# Binder recognition of a clostridial hemerythrin-like protein

The target was a hemerythrin-like metal-binding protein from Clostridium, or possibly one domain of it.

Target sequence: MKLIWEKSLEIGYPDIDNQHKELLERINYFFESVNSGATKEEVIRILDFLEKYTNDHCKLEEEIQRKYNYGKYNQQCIQHQVFRNHLQDIRYIYESYGVTGAVINYMQQKILDFWNYHIQKLDKDFGRFLKEKCKVTI

Starting minibinder sequence: QRLEDLSPVERAELLYRMGTFAFFERMDKLEELADDPEAREEERKVIKEYLEFQRDMRQYLIRLVLAEARQE

Modelled complex:
């Protein structure tokens, strides 16, 4: 499985767009490593990356959304918190039983959910809002 | 598509995903109610109930995933 970057995913805020591109590259690397028999170290690295990503990226997004009074700000915050909770769950499962097929499958599902329902849907709406209401330069 | 063909983990994941989708649709409705404060507050109460249900389903799902991981 491989996620494809498309121009329609760009929201027009360079720091955010670059962060989304980095996320996609790291997700694809992880998916490829799972197909090749992912090591414990590879699973830990993507989990560490995702935890840092959600702290830094989601904060920036939420700050911009609050500044410009984005109408779906509360939904954004909730989706970000849901993903953080899943990362905490993944780490708890990992700490309990190590890297197993169950934890890898669960992690892949939650990463795909975040990409499909947050990045590809809600963040595209945010990009539209920025272009129409806040006159942010593409 | 039969529920009886799904494992307990698969069933719980399906229910959690359906609840998550329904919750986000209600969040979209909240935006549509921008000009009606009373309707927004009523919708907020429904959304809170969904959040509580989803939290409980998440905890249940995690217990099932842990049980599956233990068998490996």
């Amino acid at each position: 499985m491989k996620l494809i970057w498309e121009k329609s995913l760009e929201i027009g805020y360079p720091d955010i767009d670059n962060q989304h591109k980095e996320l996609l590259e790291r997700i694809n690397y992880f998916f490829e490593s799972v197909n090749s028999g992912a090591t414990k170290e590879e699973v830990i690295r993507i989990l560490d990356f995702l935890e840092k990503y959600t702290n830094d990226h989601c904060k920036l997004e939420e700050e911009i959304q609050r500044k410009y009074n984005y109408g779906k700000y509360n939904q954004q915050c909730i989706q970000h918190q849901v993903f953080r909770n899943h990362l905490q769950d993944i780490r708890y499962i990992y700490e309990s039983y190590g890297v197993t097929g169950a934890v890898i499958n669960y992690m892949q599902q939650k990463i795909l959910d975040f990409w499909n329902y947050h990045i590809q849907k809600l963040d595209k709406d945010f990009g539209r809002f920025l272009k129409e209401k806040c006159k942010v330069t593409i | 598509q039969r529920l009886e063909d799904l494992s307990p983990v698969e069933r719980a994941e399906l229910l959690y995903r359906m609840g998550t989708f329904a919750f986000f649709e209600r969040m979209d409705k909240l935006e549509e109610l921008a000009d009606d404060p009373e309707a927004r507050e009523e919708e907020r109460k429904v959304i809170k109930e969904y959040l509580e249900f989803q939290r409980d389903m998440r905890q249940y799902l995690i217990r099932l995933v842990l049980a599956e991981a233990r068998q490996e």

All structures and binding effects described here were predicted by computation, and none was measured experimentally.

## Contacts along the two binder helices

The first mutant carried Ala69Leu, near the end of the binder's second helix, where alanine lay against target Tyr97. The edit was predicted to be severely damaging, and the starting sequence remained the best design so far. No reliable bound arrangement emerged for the mutant. A methyl group lets a helix approach an aromatic ring closely, and the longer, branched leucine may have prevented that approach.

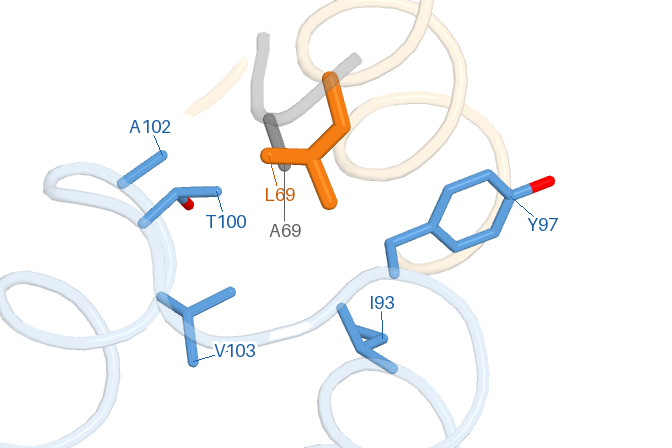
Binder edit Ala69Leu near target Ile93, Tyr97, Thr100 and Ala102, with the old side chain gray, the new one orange and target residues blue. The close-ups each come from a single predicted structure, whose polar contacts are dashed; the text follows the consensus of the predictions, so the two can differ.

Met27Tyr, Leu51Met and Arg58Lys were then made together. Binder Met27 had rested on target Asn74, Gln75 and Ile78, Leu51 had no lasting partner, and Arg58 had touched target Asn85 and formed a salt bridge with Asp89. The combination was predicted to be tolerated, with no real gain, and was not kept. Tyrosine covered the same patch as methionine, Met51 made no steady contact, and lysine kept the bridge while losing Asn85. Preserving the main interactions probably explained the similar result.

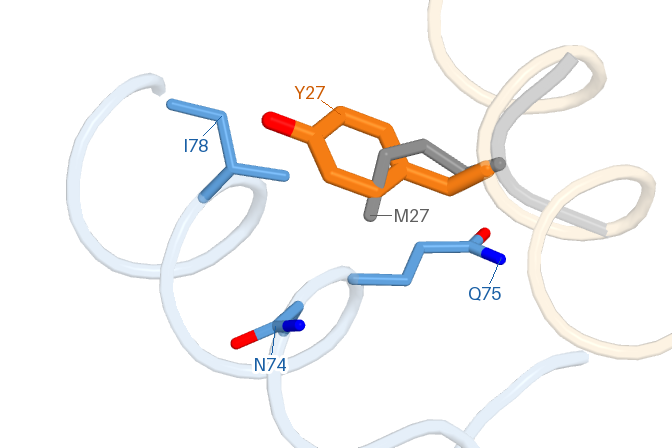
Binder edit Met27Tyr beside target Asn74, Gln75 and Ile78.

Tyr16Phe removed a hydroxyl from a ring in the binder's first helix, where tyrosine had packed against target His86 and hydrogen-bonded to it. This mutant was expected to enhance affinity and became the best design so far. Phenylalanine still lay on His86, without the hydrogen bond. Binder Ile47 and Tyr50 now reached target Ile78, and binder Gln54 reached target Val82, although binder Arg17 lost its bond to target Gln109 and binder Met27 left target Ile78. The hydroxyl may have cost more to remove from water than its bond repaid, or its loss may have let the second helix settle closer.

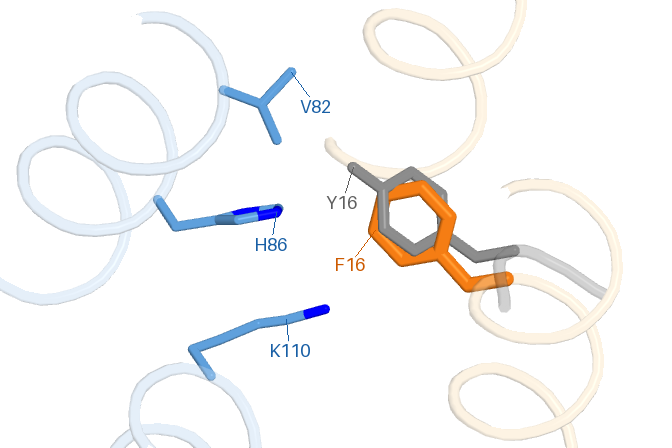
Binder edit Tyr16Phe with target Val82, His86 and Lys110.

The next mutant combined Ile47Lys, Ile62Val and Glu72Leu. Binder Ile47 had touched target Ile78, and Ile62 had lain across target Asp89, Tyr92 and Ile93. The terminal Glu72 had rested on target Thr100 and Gly101 and hydrogen-bonded to the backbone of Gly101 and Ala102. The mutant ranked lower and was set aside. Lys47 and Val62 retained their partners, but Leu72 had no stable hold on the target. Losing the backbone bonds was a plausible cause, though a new charge beside Ile78 or the smaller valine could also have contributed.

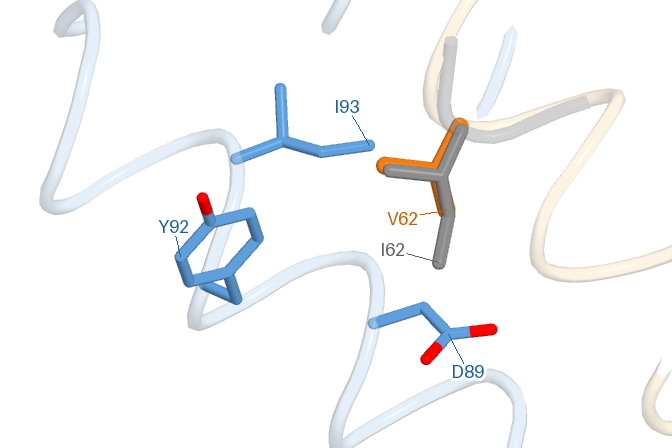
Binder edit Ile62Val against target Asp89, Tyr92 and Ile93.

## Near the target's lysines and Asp89

Glu31Leu replaced an acidic residue of the binder's first helix that had leaned on target Lys72. A large reduction in affinity was expected, so the edit was dropped. The mutant could not be placed on the target with confidence. Although no salt bridge had been modelled for Glu31, its carboxylate probably suited the positive, water-exposed surroundings of a lysine better than a hydrocarbon did.

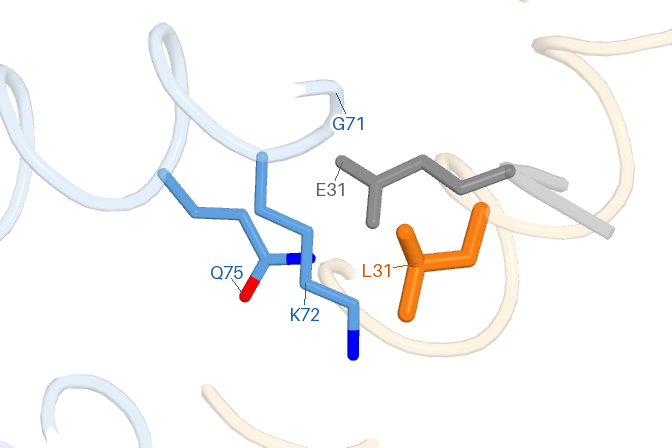
Binder edit Glu31Leu, overlaid on the earlier design's pose, near target Gly71, Lys72 and Gln75.

In the second helix, Arg58His changed the binder residue that spanned target Asn85 and His86 and paired with Asp89. This mutant ranked far lower and was rejected. Its position on the target was uncertain. Histidine is shorter than arginine and mostly uncharged at neutral pH, so it probably could not maintain the salt bridge. The earlier tolerance of lysine, in a combined mutant, also pointed to a need for reach and positive charge.

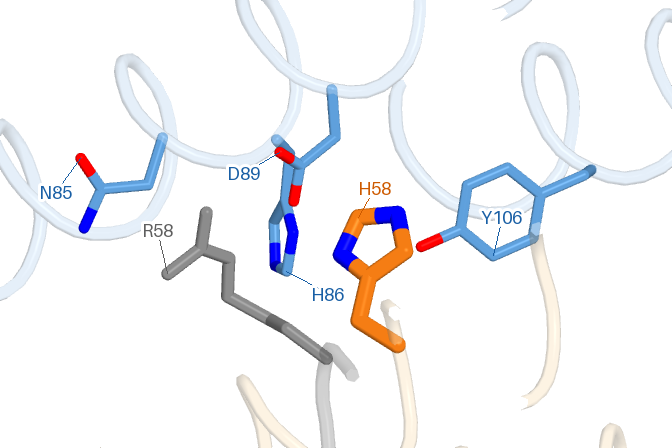
Binder edit Arg58His among target Asn85, His86, Asp89 and Tyr106.

Phe21Leu exchanged a binder ring that touched target Tyr117 for an aliphatic side chain. The change was predicted to be tolerated but brought no advantage, and phenylalanine stayed. Leucine packed against the same tyrosine, suggesting that nonpolar surface was sufficient here and that an aromatic ring was optional.

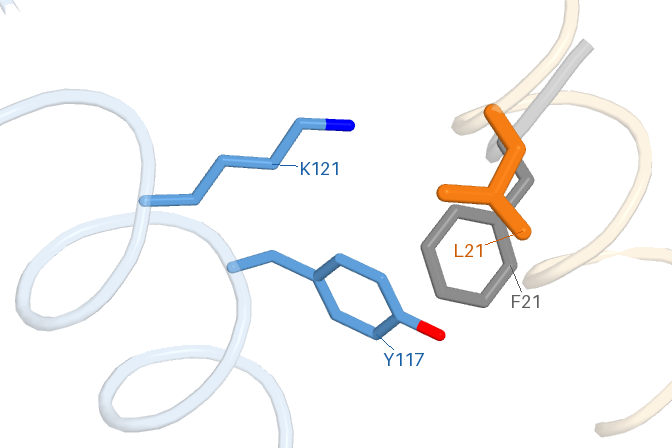
Binder edit Phe21Leu beside target Tyr117 and Lys121.

Binder Glu13 touched target Gln109 and formed a salt bridge with Lys110, but it also sat near the like-charged target Asp113. Glu13Asn made it shorter and neutral. Expected affinity was essentially unchanged, and the edit was not adopted. Asparagine hydrogen-bonded to Lys110, and binder Arg17 regained its bond to Gln109. Removing the charge presumably gave up an attraction and relieved a repulsion in roughly equal measure.

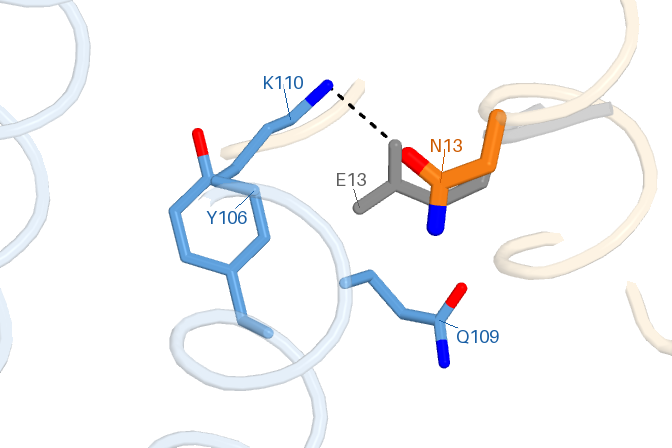
Binder edit Glu13Asn near target Tyr106, Gln109 and Lys110.

Glu13Gln, Phe16Met and Glu31Gln were next combined along the first helix. Binder Glu13 had faced target Gln109, Lys110 and Asp113, Phe16 had lain on target His86, and Glu31 on target Lys72. Together the edits were predicted to be strongly damaging, and none was retained from this mutant. No dependable complex was obtained, so individual effects could not be separated. Glu31Gln was a reasonable suspect because, like leucine before it, glutamine removed the negative charge beside Lys72.

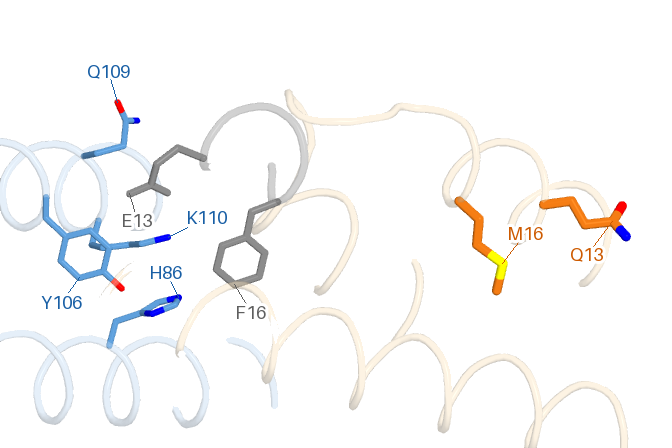
Binder edits Glu13Gln and Phe16Met, overlaid on the earlier design's pose, with target His86, Tyr106, Gln109 and Lys110.

## Around target Lys110 and Gln75

Leu61Gln put an amide on the binder's second helix, where leucine had packed against target Tyr106. It was predicted to be advantageous and joined Phe16 in the best design so far. Glutamine kept the tyrosine contact and added a hydrogen bond to target Lys110. Its methylene groups could apparently serve the ring while its polar tip served the lysine. The first helix also adjusted: binder Phe16 met target Asp113, Thr20 met Tyr117, and Arg17 bonded to Gln109. Binder Phe23 lost target Ile78, and binder Asp28 lost its bond to target Gln75.

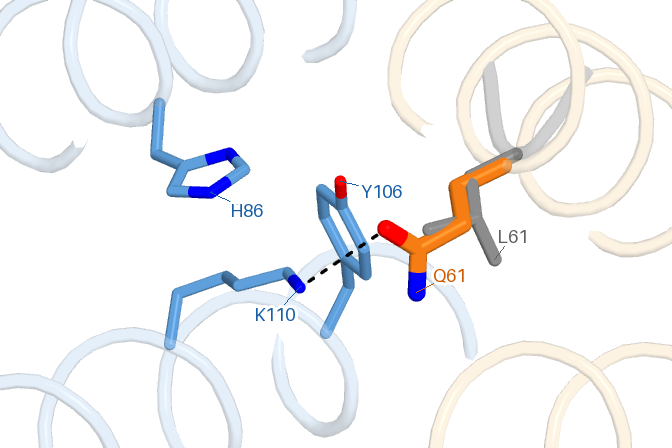
Binder edit Leu61Gln with target His86, Tyr106 and Lys110.

Met27Tyr was then tested alone, in a design where binder Met27 touched only target Gln75. The mutant ranked much lower, and methionine was kept. Tyrosine still contacted Gln75, but binder Phe24 lost target Leu122, binder Asp28 lost its salt bridge to target Lys121, and binder Tyr50 lost its hydrogen bond to target Gln79. The rigid ring may have displaced its neighbors in this setting. Its earlier tolerance argued against a simple lack of room.

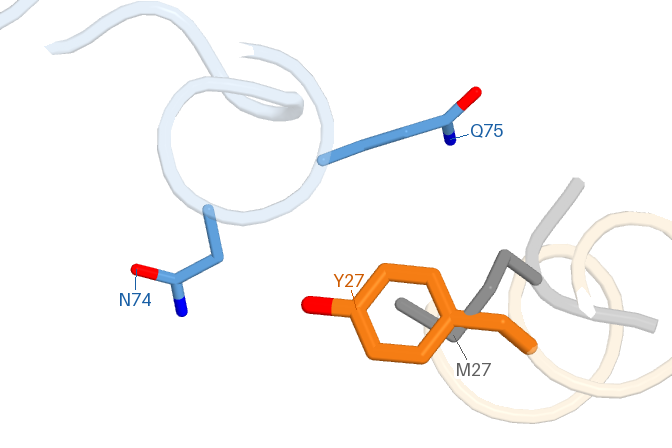
Binder edit Met27Tyr beside target Asn74 and Gln75.

The following mutant carried Phe16Met, Glu41Ala and Asp56Thr. Binder Phe16 had been resting on target Asp113, whereas neither acidic residue had a consistent target partner. The set was expected to enhance affinity, and all three edits entered the best design so far. Met16 only grazed target His86 and Lys110, and Ala41 and Thr56 made no steady contact. Binder Phe23 recovered target Ile78, Asp28 bonded again to target Gln75, and Gln54 gained a hydrogen bond to target His86. Binder Glu13 lost both its bridge to target Lys110 and its proximity to Asp113. A flexible methionine may have eased the fit, or removing two negative charges may have helped, but no single edit could be credited.

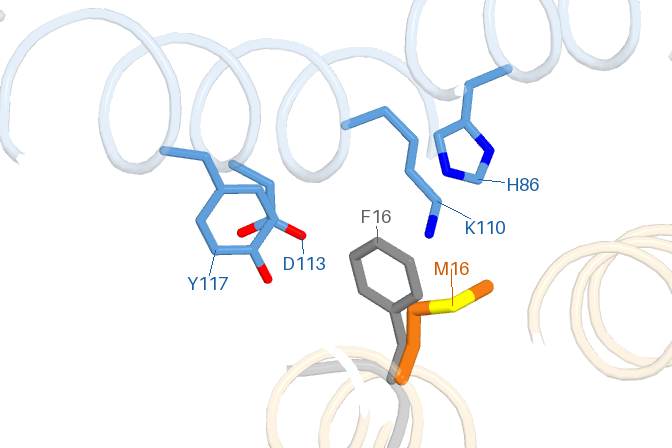
Binder edit Phe16Met among target His86, Lys110, Asp113 and Tyr117.

Glu13Gln was tried by itself, with binder Glu13 now touching only target Gln109. The mutant ranked about level with the best design so far and did not replace it. Glutamine kept that contact and hydrogen-bonded to target Lys110 and Asp113. Such exposed bonds may merely have replaced bonds to water. With glutamine at 13 and methionine at 16 both accommodated, Glu31Gln became the likelier cause of the earlier combined loss, although the surrounding sequence differed.

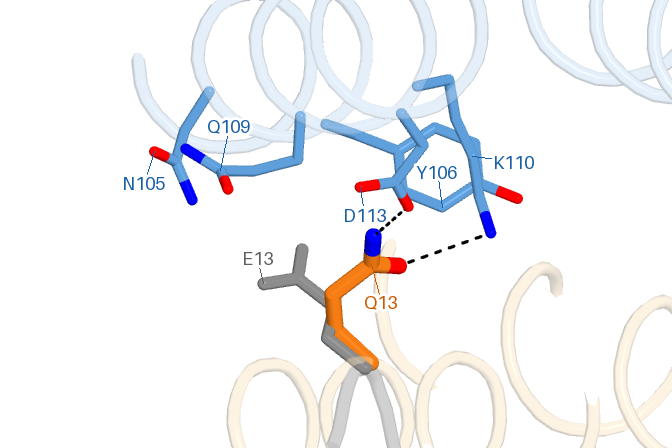
Binder edit Glu13Gln near target Gln109, Lys110 and Asp113.

## The Tyr97 end and the margins of the interface

Ala69Phe introduced a ring where the binder's alanine nestled against target Tyr97 and Thr100. Affinity was expected to fall sharply, and the edit was discarded. The calculation gave no trustworthy binding geometry. A neighboring tyrosine can make an aromatic partner look attractive, but, as with leucine, there was probably too little space.

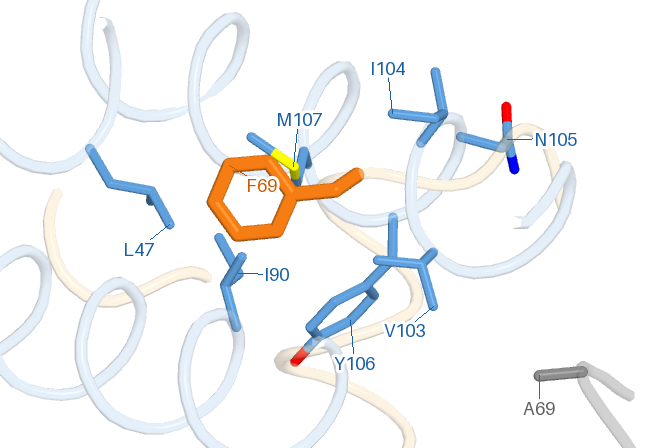
Binder edit Ala69Phe, overlaid on the earlier design's pose, with target Ile90, Val103, Ile104 and Tyr106 among the residues drawn.

Met27Tyr was revisited in the design containing Met16, Ala41 and Thr56, where binder Met27 again lay on target Gln75. This time it was predicted to be tolerated, without a gain, and was not carried forward. Tyrosine touched target Lys72 as well as Gln75, while binder Phe23 lost target Ile78 and binder Asp28 lost its links to target Gln75 and Lys121. The added contact may have offset these losses, but the contacts did not fully explain why the same edit fared so differently between designs.

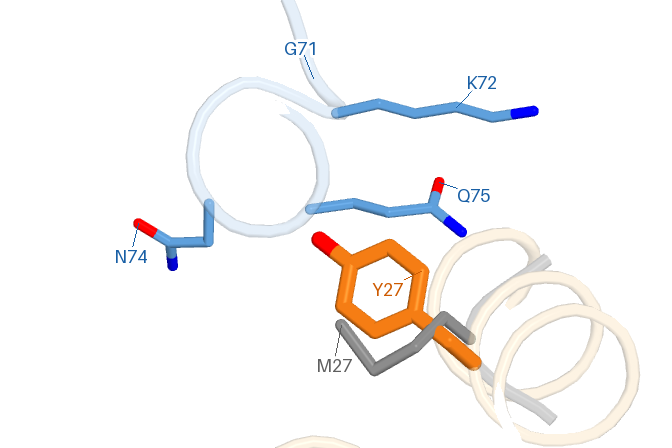
Binder edit Met27Tyr with target Gly71, Lys72, Asn74 and Gln75.

Another mutant joined Glu13Gln, Leu51Phe and Leu66Lys. Binder Glu13 had touched target Gln109, Leu51 had brushed target Ile78, and Leu66 had packed on target Ile93 and Tyr97. Little change in affinity was expected, and the best design so far stood. Gln13 again bonded to target Lys110 and Asp113, and Phe51 made fuller contact with Ile78. Lys66 left Ile93 but lay along target Tyr92 and Tyr97, hydrogen-bonding to Tyr92, while binder Ala69 lost target Thr100. Lysine's long hydrocarbon stem probably stood in for part of the leucine, though gains and losses among the edits could have cancelled.

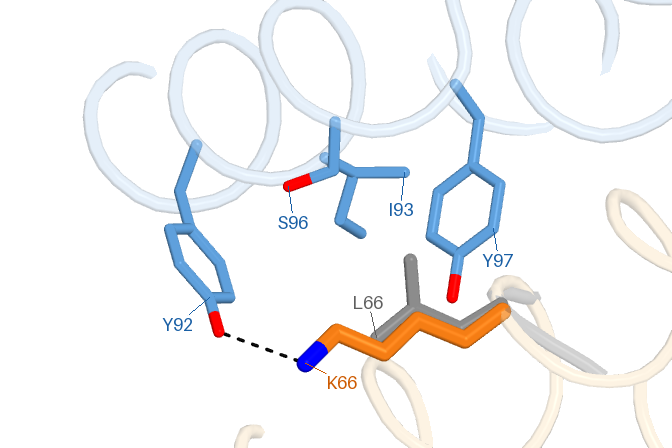
Binder edit Leu66Lys beside target Tyr92, Ile93, Ser96 and Tyr97.

Thr20Ala, Gln54Met and Ala69Tyr were made together. Binder Thr20 had touched target Tyr117, Gln54 had packed on target Val82 and bonded to His86, and Ala69 had sat against target Tyr97 and Thr100. The combination was predicted to be highly damaging and was abandoned. It yielded no credible docked structure. Crowding at position 69 would fit the leucine and phenylalanine results, but a smaller residue at 20 and the loss of the amide at 54 could also have mattered.

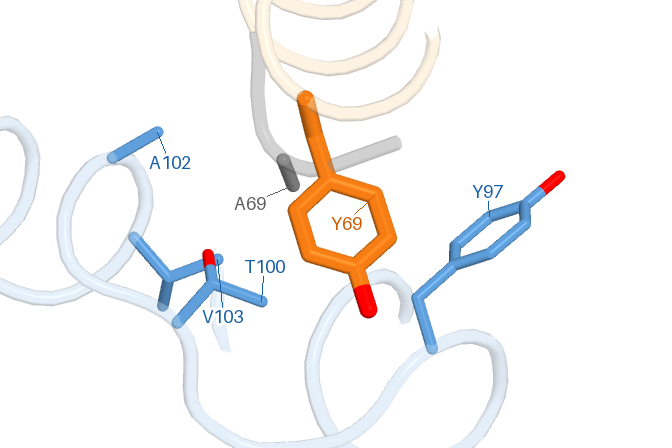
Binder edit Ala69Tyr near target Tyr97, Thr100, Ala102 and Val103.

Arg63Glu reversed the charge of a second-helix binder residue that had no persistent target contact. The mutant ranked neither higher nor lower to any clear degree, and arginine remained. Glutamate likewise found no partner, which probably explained the indifference. Elsewhere, binder Glu13 left target Gln109 and returned to its position between Lys110 and Asp113.

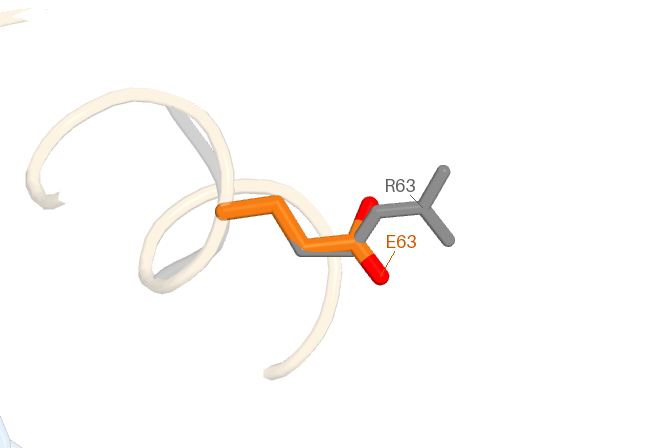
Binder edit Arg63Glu, with no target residue close enough to be drawn.

## The interface as a whole

The overall best design differed from the start by Tyr16Met (reached through phenylalanine), Glu41Ala, Asp56Thr and Leu61Gln. It ranked far higher than the starting binder, and its interface was predicted with confidence.

Final sequence: QRLEDLSPVERAELLMRMGTFAFFERMDKLEELADDPEARAEERKVIKEYLEFQRTMRQYQIRLVLAEARQE

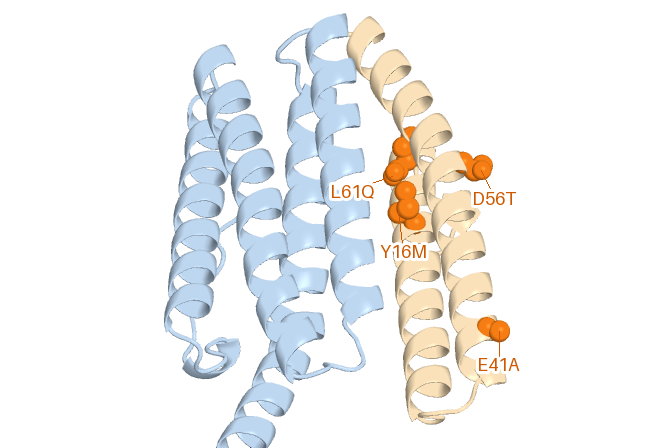
The whole final complex, with the target pale blue, the binder pale orange and side chains that differ from the start as orange spheres.

On the binder's second helix, the predictions favored a long, positive residue at 58 for target Asp89, a glutamine at 61 that could serve both target Tyr106 and Lys110, and a small alanine at 69 against target Tyr97. Binder Ile62, Val65 and Leu66 covered the patch around target Ile93, with lysine tolerated at 66 in one combination. Binder Tyr50 and Gln54 bonded to target Gln79 and His86, and Glu72 held the backbone of target Gly101 and Ala102, although none of these was tested alone.

On the first helix, the predictions favored glutamate at 31 beside target Lys72 and a nonpolar residue at 16. Methionine was the safer choice at 27. Binder Arg17 and Asp28 supplied charges complementary to target Asp113 and to target Lys72 and Lys121, while binder Phe23 and Phe24 packed around target Ile78, Tyr117 and Leu122. Binder positions 13, 21 and 63 accepted the alternatives tried. The changes to avoid, according to the predictions, were bulk at 69, histidine at 58, loss of the acid at 31 and, less certainly, a hydrophobic replacement for the terminal Glu72.